The target was the cellobiose-specific IIB component of a bacterial phosphotransferase system, which couples sugar uptake to phosphorylation. The binding site lay mainly on helices, with contributions from a strand and a loop.

Target sequence: MKILLACAGGMSTGMLVTKMKEVAKSQNLVAEIEAYGISELEEHVAGADVILLGPQMGFQKAEVAQKYPAIPIEVIDMFDYGMMNGEKVLQLALSKIQK

Starting antibody Fv: VH: QVQLVQSGAEVKKPGASVKVSCKASGYTITDYYIHWVRQAPGQGLEWVGWIDFKNGKAFYAQKFRGRVTMTRDTSISTAYMELSRLRSDDTAVYYCARPLTEDDGGIFGYWGRGTLVTVSS VL: QAVLTQPPSVSGAPGQRVTISCTGSSSDMGADGFVHWYQQLPGTAPKLLIYGNNKRPSGVPDRFSGSKSGTSASLAITGLQAEDEADYYCQSYTDSGLDQVFGGGTQLTVL

Predicted starting complex, target first:
């Protein structure tokens, strides 16, 4: 499965992705987890199963959903993002991939 | 119409506490954060913290951590900010603000008129 | 301490164009980060003027515009009017997204 994070970037985003990968490995999940800025997203969206938006980008949720109507879009909770809760963010992604 | 109605001006002595209220109306209040921002006389805006109206979780700027408590009462659509161990440099107008959309969290689209808190001996 | 730097004051004559800068560090305003702008008229609460670097809320005249490149953002006001005399604040957030950060403010004087 392919999980994309659209975030403002920086150390917190990289650490969050690292923590999500650690949880996925511990659960034996085969997942590609990557983070990009919103301007780079179009180049990486192919094959994505879900897009998670950083909370700073929440105002763009409707616009992103219109641009990629086949891909589930969700905004990461401010606490989960800021505290780098990889387990909760991965759970959010999985909940949107499962029908 | 979104409205944020704040409590009236307060005069306090150093060492006291103050509790400012912000009554929200015109929207589904549990869908939004409330931020608190202060402005000392002749100075700029300073962010104090936010509270999630849905679950009561709050996050405070480091400068205020240990002195500020943010709460809410969903039954009367009101957020509160309490600042303790007041000192003269806490004299400011305290604003509550609501995000522009429920998903963004950090764009201050709507503001109360402010509450002046004066701390003087 | 405030980590978004604005000039303390700018001035212009009616009809002119002025710009107000807002510069942050990579930790407070990254290349893909967002900057928001507020106008504060004397004796009033701040009002949202620009959000998401360059978006204008309903009711804000199109002579107000915003842009951002890297860690530097700019508010431009064209066709300057006497009513534009106010304080202007930029705002963003820290890398974690939890802390909100304001610039120090810019006092605009209309000559």
């Amino acid at each position: 499965m392919k999980i994309l994070l659209a975030c403002a970037g920086g150390m917190s985003t990289g650490m969050l992705v690292t923590k999500m990968k650690e949880v996925a490995k511990s659960q034996n999940l085969v997942a590609e987890i990557e983070a990009y800025g919103i301007s780079e997203l179009e180049e990486h969206v192919a094959g994505a199963d879900v897009i998670l938006l950083g909370p700073q980008m929440g105002f763009q949720k409707a616009e992103v959903a219109q641009k990629y109507p086949a891909i589930p879009i969700e905004v990461i909770d401010m606490f989960d993002y800021g505290m780098m809760n990889g387990e909760k963010v991965l759970q959010l992604a999985l909940s949107k991939i499962q029908k | 119409q979104v409205q944020l109605v704040q409590s009236g001006a307060e005069v306090k002595k150093p060492g006291a506490s103050v509790k400012v209220s912000c009554k929200a109306s015109g929207y589904t209040i549990t869908d939004y954060y409330i931020h608190w921002v202060r402005q000392a006389p002749g100075q700029g805006l300073e962010w104090v913290g936010w509270i999630d109206f849905k679950n009561g979780k709050a996050f405070y700027a480091q400068k205020f951590r240990g002195r500020v408590t943010m709460t809410r009462d969903t039954s009367i659509s009101t957020a509160y900010m309490e600042l303790s161990r007041l000192r003269s440099d806490d004299t400011a107008v305290y604003y509550c603000a609501r995000p522009l959309t429920e998903d963004d969290g950090g764009i201050f689209g709507y503001w109360g008129r402010g509450t002046l808190v004066t701390v003087s001996s | 301490q405030a980590v978004l730097t604005q000039p303390p004051s700018v001035s212009g004559a009616p009809g002119q164009r002025v710009t107000i800068s807002c510069t942050g560090s990579s930790s407070d305003m990254g290349a893909d980060g967002f900057v928001h702008w507020y106008q504060q008229l004397p004796g009033t609460a701040p009002k949202l003027l620009i959000y998401g670097n360059n978006k204008r809320p309903s009711g804000v005249p199109d002579r107000f515009s915003g842009s951002k490149s890297g860690t530097s953002a700019s508010l431009a006001i064209t066709g300057l009017q006497a009513e534009d005399e106010a304080d202007y604040y930029c705002q963003s957030y820290t890398d974690s997204g939890l802390d909100q950060v304001f610039g120090g403010g810019t006092q605009l004087t209309v000559l």

Residues were numbered sequentially along each chain, not by an antibody convention. On the target, the site comprised Ala8 to Ser12, a helical stretch from Pro55 to Glu63, and a patch from Val75 to Gly82. All structures and binding outcomes described here came from computation, and none was measured. Each variant was built on the running best and compared with it.

The first variant changed light-chain glycine 52 to alanine and glutamine 100 to arginine, and gave a large predicted loss. The original residues, in CDR-L2 and CDR-L3, only grazed target Phe59 and Met78, respectively. The variant could not be placed reliably on the target, so the cause remained unclear, and the starting design was retained.

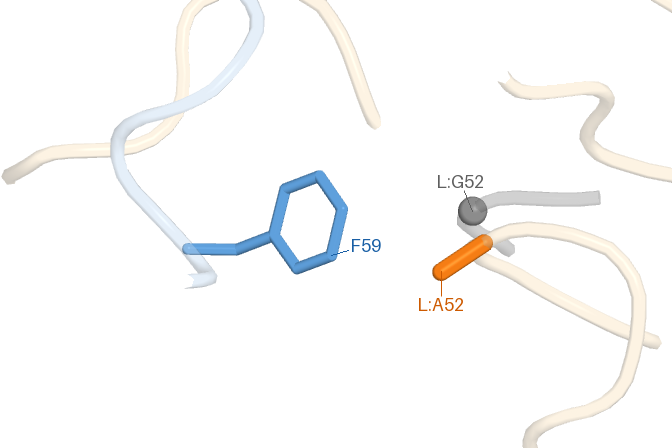
Light-chain glycine 52 to alanine beside target Phe59, with the old side chain in gray, the new one in orange and the target in blue. Here and below, any dashes link polar atoms that lie close in one sampled model; the text goes by what most predictions agree on, which may be fewer bonds.

Replacing light-chain aspartate 32 with phenylalanine and aspartate 95 with glutamine left predicted affinity about the same. In CDR-L1, Asp32 had rested against target Ala8 and Gly37 and hydrogen-bonded to Ser39, while Asp95 in CDR-L3 had bonded to target Met11 and Ser12. Both new residues made only glancing contact, and the salt bridge from light-chain Lys55 to target Glu63 disappeared. Relief of the repulsion between Asp32 and target Glu40 may have offset these losses. Neither replacement was kept.

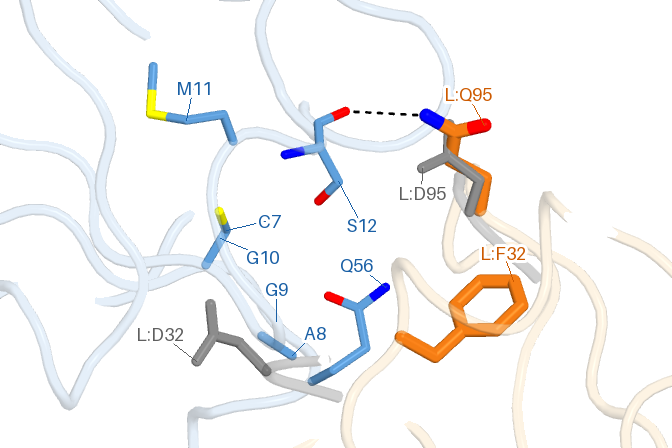
Light-chain aspartate 32 to phenylalanine and aspartate 95 to glutamine, with target Cys7 to Ser12.

Changing light-chain tyrosine 93 to threonine was predicted to stabilize the complex. Both side chains lay against target Gln56, but with threonine the backbones of its CDR-L3 neighbours Thr94 and Asp95 also formed hydrogen bonds to that residue. The replacement probably let the loop settle more favorably around Gln56, and this variant became the running best.

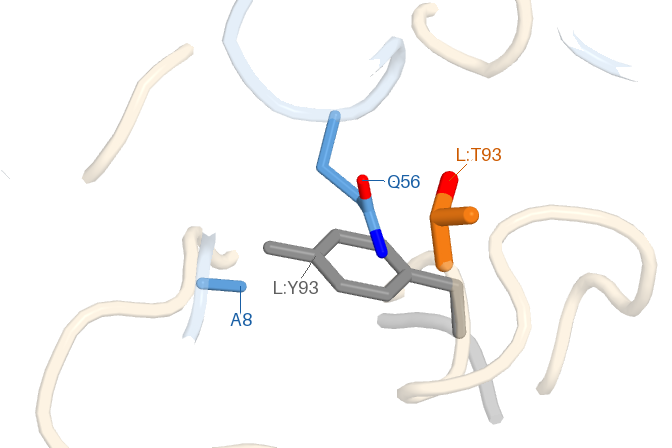
Light-chain tyrosine 93 to threonine, with target Ala8 and Gln56.

With heavy-chain phenylalanine 59 changed to isoleucine, predicted affinity decreased. This CDR-H2 position exchanged its contact with target Met83 for one with Phe79, and heavy-chain Asp104 gained a hydrogen bond to the backbone of target Gly58. The shorter, branched side chain apparently suited this hydrophobic surface less well than the ring.

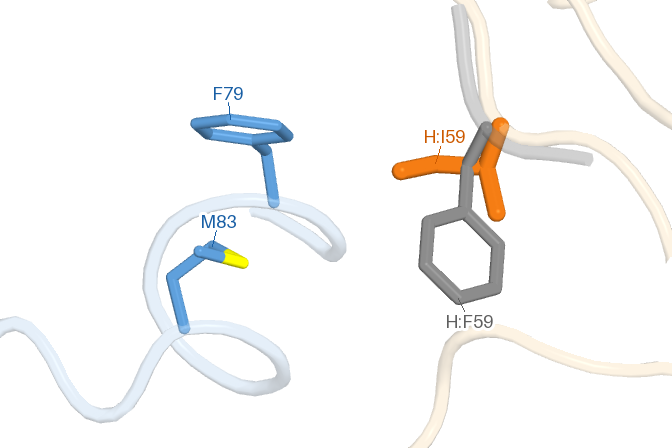
Heavy-chain phenylalanine 59 to isoleucine, with target Phe79 and Met83.

The variant carrying light-chain phenylalanine 34 to leucine was predicted to bind much more weakly. The CDR-L1 ring had spanned target Met57, Phe59 and Gln60, whereas leucine failed to reach Gln60. The backbone bond from light-chain Asp95 to target Gln56 was also lost. Hydrophobicity alone seemed insufficient where a broad, flat ring had covered the helix.

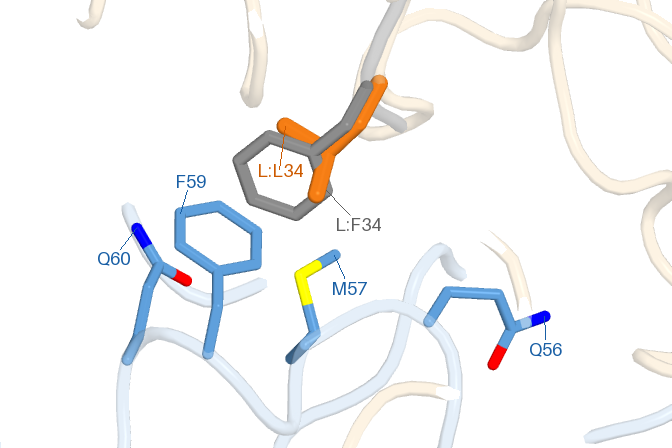
Light-chain phenylalanine 34 to leucine, with target Gln56, Met57, Phe59 and Gln60.

Heavy-chain aspartate 104 to serine, combined with light-chain threonine 93 to histidine, was predicted to be harmless but brought no gain. Serine preserved the CDR-H3 contact with target Phe59, and histidine stayed against target Gln56, although light-chain Thr94 and Asp95 no longer bonded to it. Either those backbone bonds were dispensable or one replacement compensated for the other. The running best was unchanged.

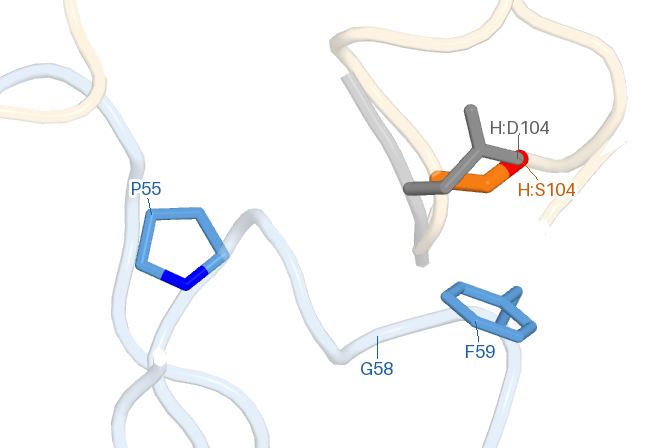
Heavy-chain aspartate 104 to serine, with target Pro55, Gly58 and Phe59.

Light-chain serine 96 to asparagine made no appreciable difference to predicted affinity and was not retained. Either residue at this CDR-L3 position merely brushed target Ser12, Gln56, Tyr81 and Gly82. New hydrogen bonds appeared elsewhere, to the target backbone at Ala8, Gly58 and Phe59, without evident benefit.

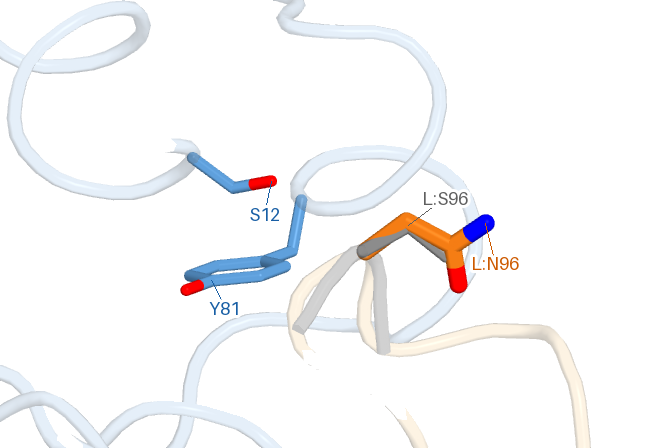
Light-chain serine 96 to asparagine, with target Ser12 and Tyr81.

Together, heavy-chain glycine 105 to phenylalanine and isoleucine 107 to tryptophan were predicted to destabilize the complex severely. In CDR-H3, Gly105 had lightly touched target Pro55 and Met78, and Ile107 had leaned on target Phe59. No dependable binding geometry emerged for the variant. Two bulky rings may have overcrowded the loop, but their effects could not be separated.

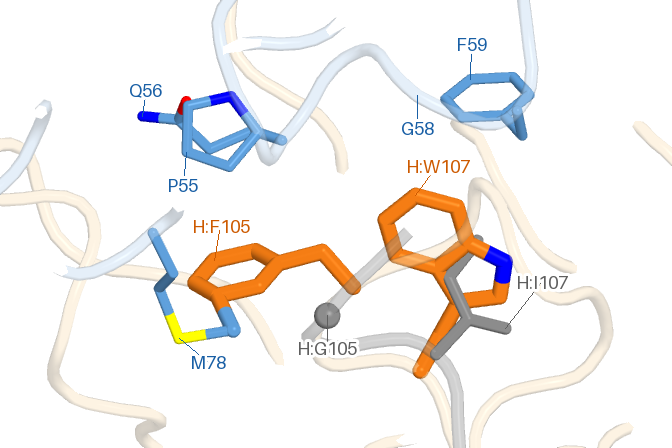
Heavy-chain glycine 105 to phenylalanine and isoleucine 107 to tryptophan, with target Pro55, Phe59 and Met78.

The next variant paired light-chain aspartate 28 to asparagine with threonine 93 to phenylalanine, and was predicted to bind about as tightly as the running best. Position 28 in CDR-L1 made no lasting target contact in either form. Phe93 reached target Pro55 and Met78 as well as Gln56, and heavy-chain Tyr33 bonded to the Met78 backbone, but heavy-chain Phe59 lost target Met83. The tolerance of a ring suggested that size alone did not explain the earlier advantage of threonine over tyrosine. The pair was not carried forward.

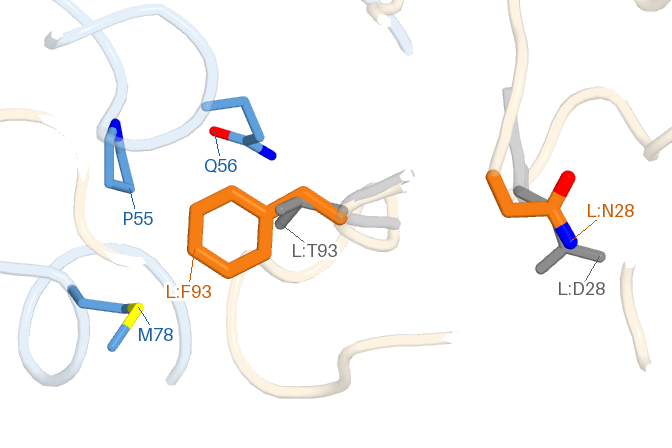
Light-chain aspartate 28 to asparagine and threonine 93 to phenylalanine, with target Pro55, Gln56 and Met78.

Light-chain aspartate 32 to isoleucine was predicted to be neutral and was not adopted. Isoleucine had no persistent target contact, so the hydrogen bond to target Ser39 vanished along with the repulsion from Glu40. Heavy-chain Asp103 meanwhile gained a salt bridge to target Lys61. As in the variant with phenylalanine here, the losses and gains may have cancelled.

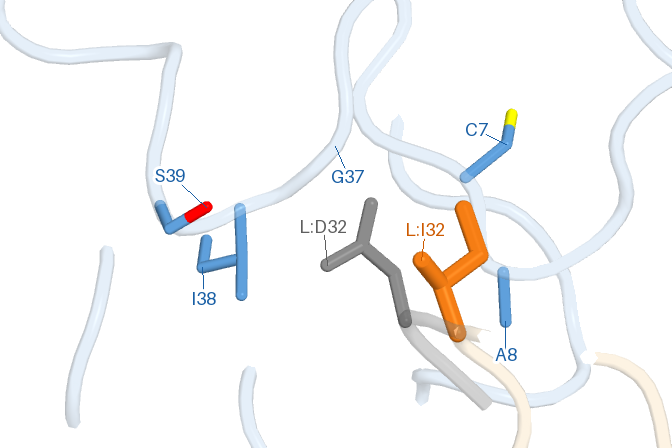
Light-chain aspartate 32 to isoleucine, with target Ala8, Gly37 and Ser39.

Changing light-chain glycine 97 to serine produced a predicted loss. This CDR-L3 glycine had skimmed target Pro55, Gln56, Met78 and Tyr81, whereas serine kept no regular contact. Light-chain Thr94 and Asp95 lost their backbone bonds to Gln56, and new contacts elsewhere, including light-chain Leu98 against Pro55, did not compensate. Glycine may have allowed a loop conformation that a side chain disturbed.

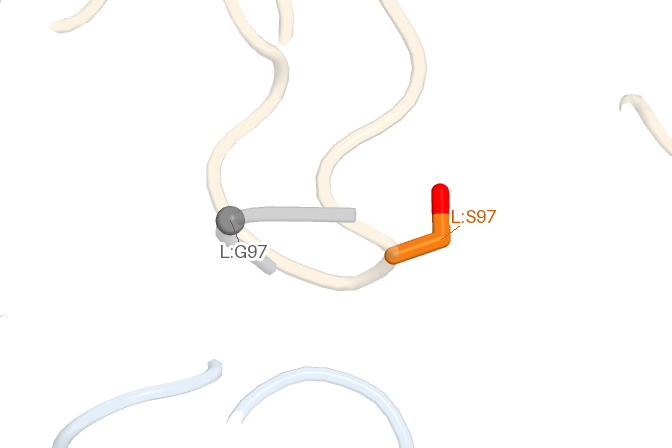
Light-chain glycine 97 to serine, with the old binder laid onto the new pose and no target residue near enough to draw.

The combination of heavy-chain glycine 105 to proline and light-chain threonine 94 to aspartate was predicted to be very harmful. Proline made fuller contact with target Met78, and Asp94 kept the backbone bond to target Gln56, but light-chain Asp95 lost its own. Since other contacts were gained, the interface changes explained the size of the loss poorly. A second negative charge beside Asp95 was one possible cause.

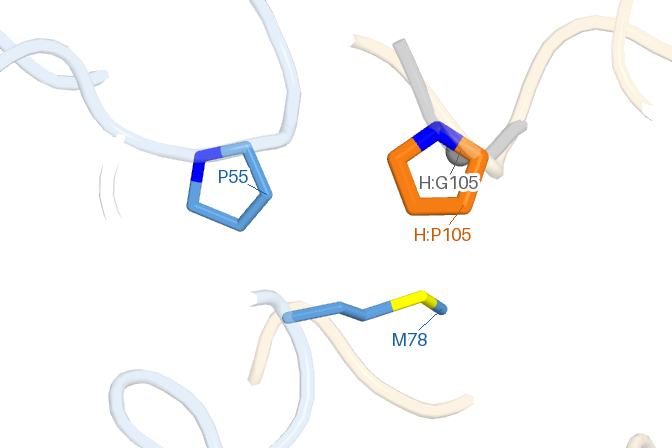
Heavy-chain glycine 105 to proline, with target Pro55 and Met78.

Heavy-chain phenylalanine 59 to valine decreased predicted affinity. Valine gave up target Met83 and scarcely reached Phe79, and additional hydrogen bonds to the target backbone elsewhere did not make up the difference. Like the isoleucine result, this suggested that the position needed more reach than a short, branched side chain offered.

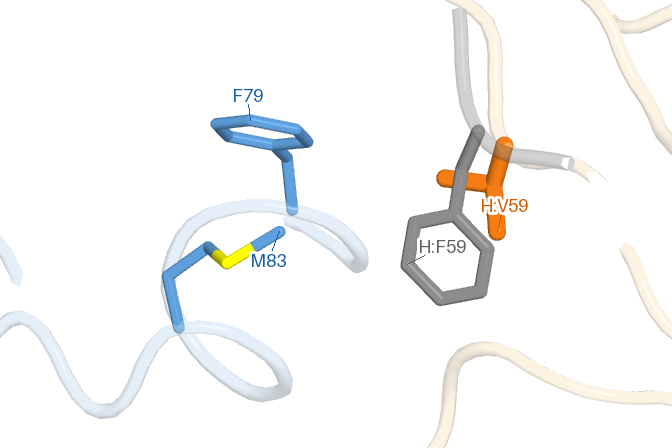
Heavy-chain phenylalanine 59 to valine, with target Phe79 and Met83.

Pairing heavy-chain aspartate 104 to serine with glycine 105 to proline gave a predicted gain, and both entered the running best. Serine held the contact with target Phe59, while proline sat against target Met78, which glycine had hardly touched. Proline may also have stiffened CDR-H3, although neither replacement was tested alone. Its presence here pointed to light-chain Asp94 as the likelier source of the earlier large loss.

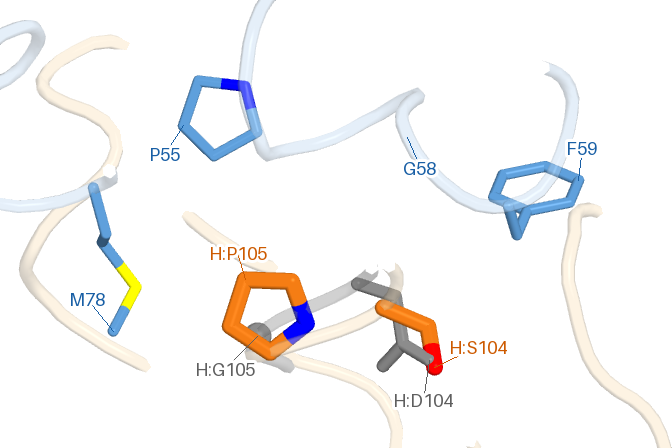
Heavy-chain aspartate 104 to serine and glycine 105 to proline, with target Pro55, Gly58, Phe59 and Met78.

With heavy-chain glycine 106 changed to leucine, the antibody was predicted to bind more tightly, and the replacement was kept. Glycine had made no consistent contact, whereas leucine extended from CDR-H3 to target Pro55, Gln56 and Met78. Light-chain Leu98 also gained contact with target Pro55 and Tyr81. Covering this largely nonpolar surface apparently outweighed the lost contact of heavy-chain Phe59 with target Met83 and the lost hydrogen bonds from light-chain Thr94 to target Gln56 and from light-chain Asp95 to the target Ser12 backbone.

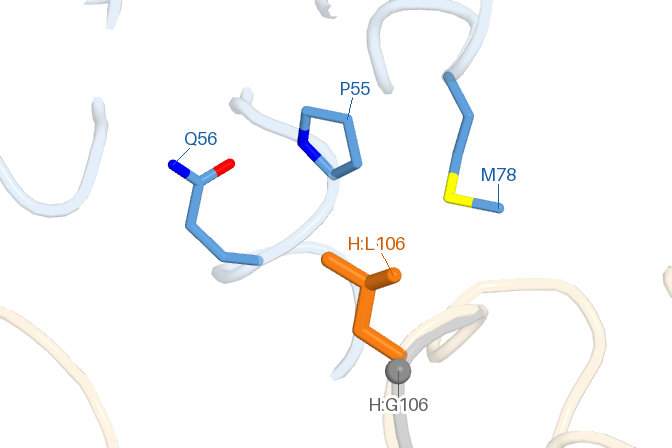
Heavy-chain glycine 106 to leucine, with target Pro55, Gln56 and Met78.

This last variant was the best overall, carrying light-chain Thr93 and heavy-chain Ser104, Pro105 and Leu106. It was predicted to bind far more tightly than the starting design, and its interface was modelled with confidence.

Final sequence: VH: QVQLVQSGAEVKKPGASVKVSCKASGYTITDYYIHWVRQAPGQGLEWVGWIDFKNGKAFYAQKFRGRVTMTRDTSISTAYMELSRLRSDDTAVYYCARPLTEDSPLIFGYWGRGTLVTVSS VL: QAVLTQPPSVSGAPGQRVTISCTGSSSDMGADGFVHWYQQLPGTAPKLLIYGNNKRPSGVPDRFSGSKSGTSASLAITGLQAEDEADYYCQSTTDSGLDQVFGGGTQLTVL

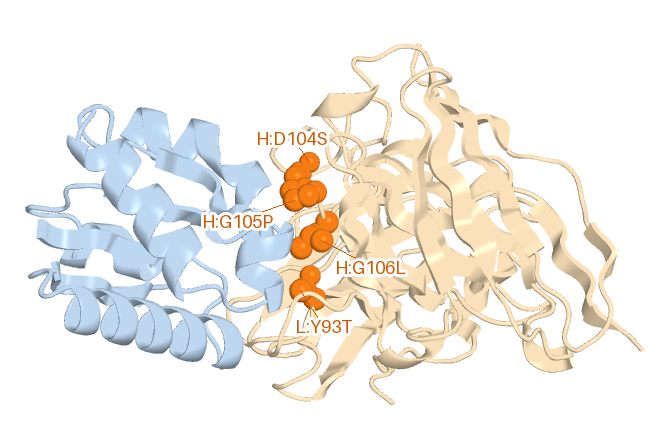
The final complex, with the target in pale blue, the binder in pale orange and side chains that differ from the start as orange spheres.

Overall, the predictions favored nonpolar coverage of two target surfaces. Around target Pro55, Met78 and Phe79, this came from heavy-chain Tyr33, Trp50, Pro105 and Leu106 and light-chain Leu98. Target Phe59 was surrounded by heavy-chain Ser104 and Ile107 and by light-chain Phe34, Tyr51 and Lys55, the last forming a salt bridge with target Glu63. Phenylalanine was preferred to the aliphatic residues tried at light-chain 34 and heavy-chain 59, even though the latter ended without its Met83 contact. In CDR-L3, the predictions favored threonine over tyrosine at 93 and glycine at 97, while light-chain 32, 95 and 96 tolerated change. They disfavored paired large aromatics at heavy-chain 105 and 107, light-chain Ala52 together with Arg100, and probably aspartate at light-chain 94. Extra hydrogen bonds alone were an unreliable guide to predicted affinity.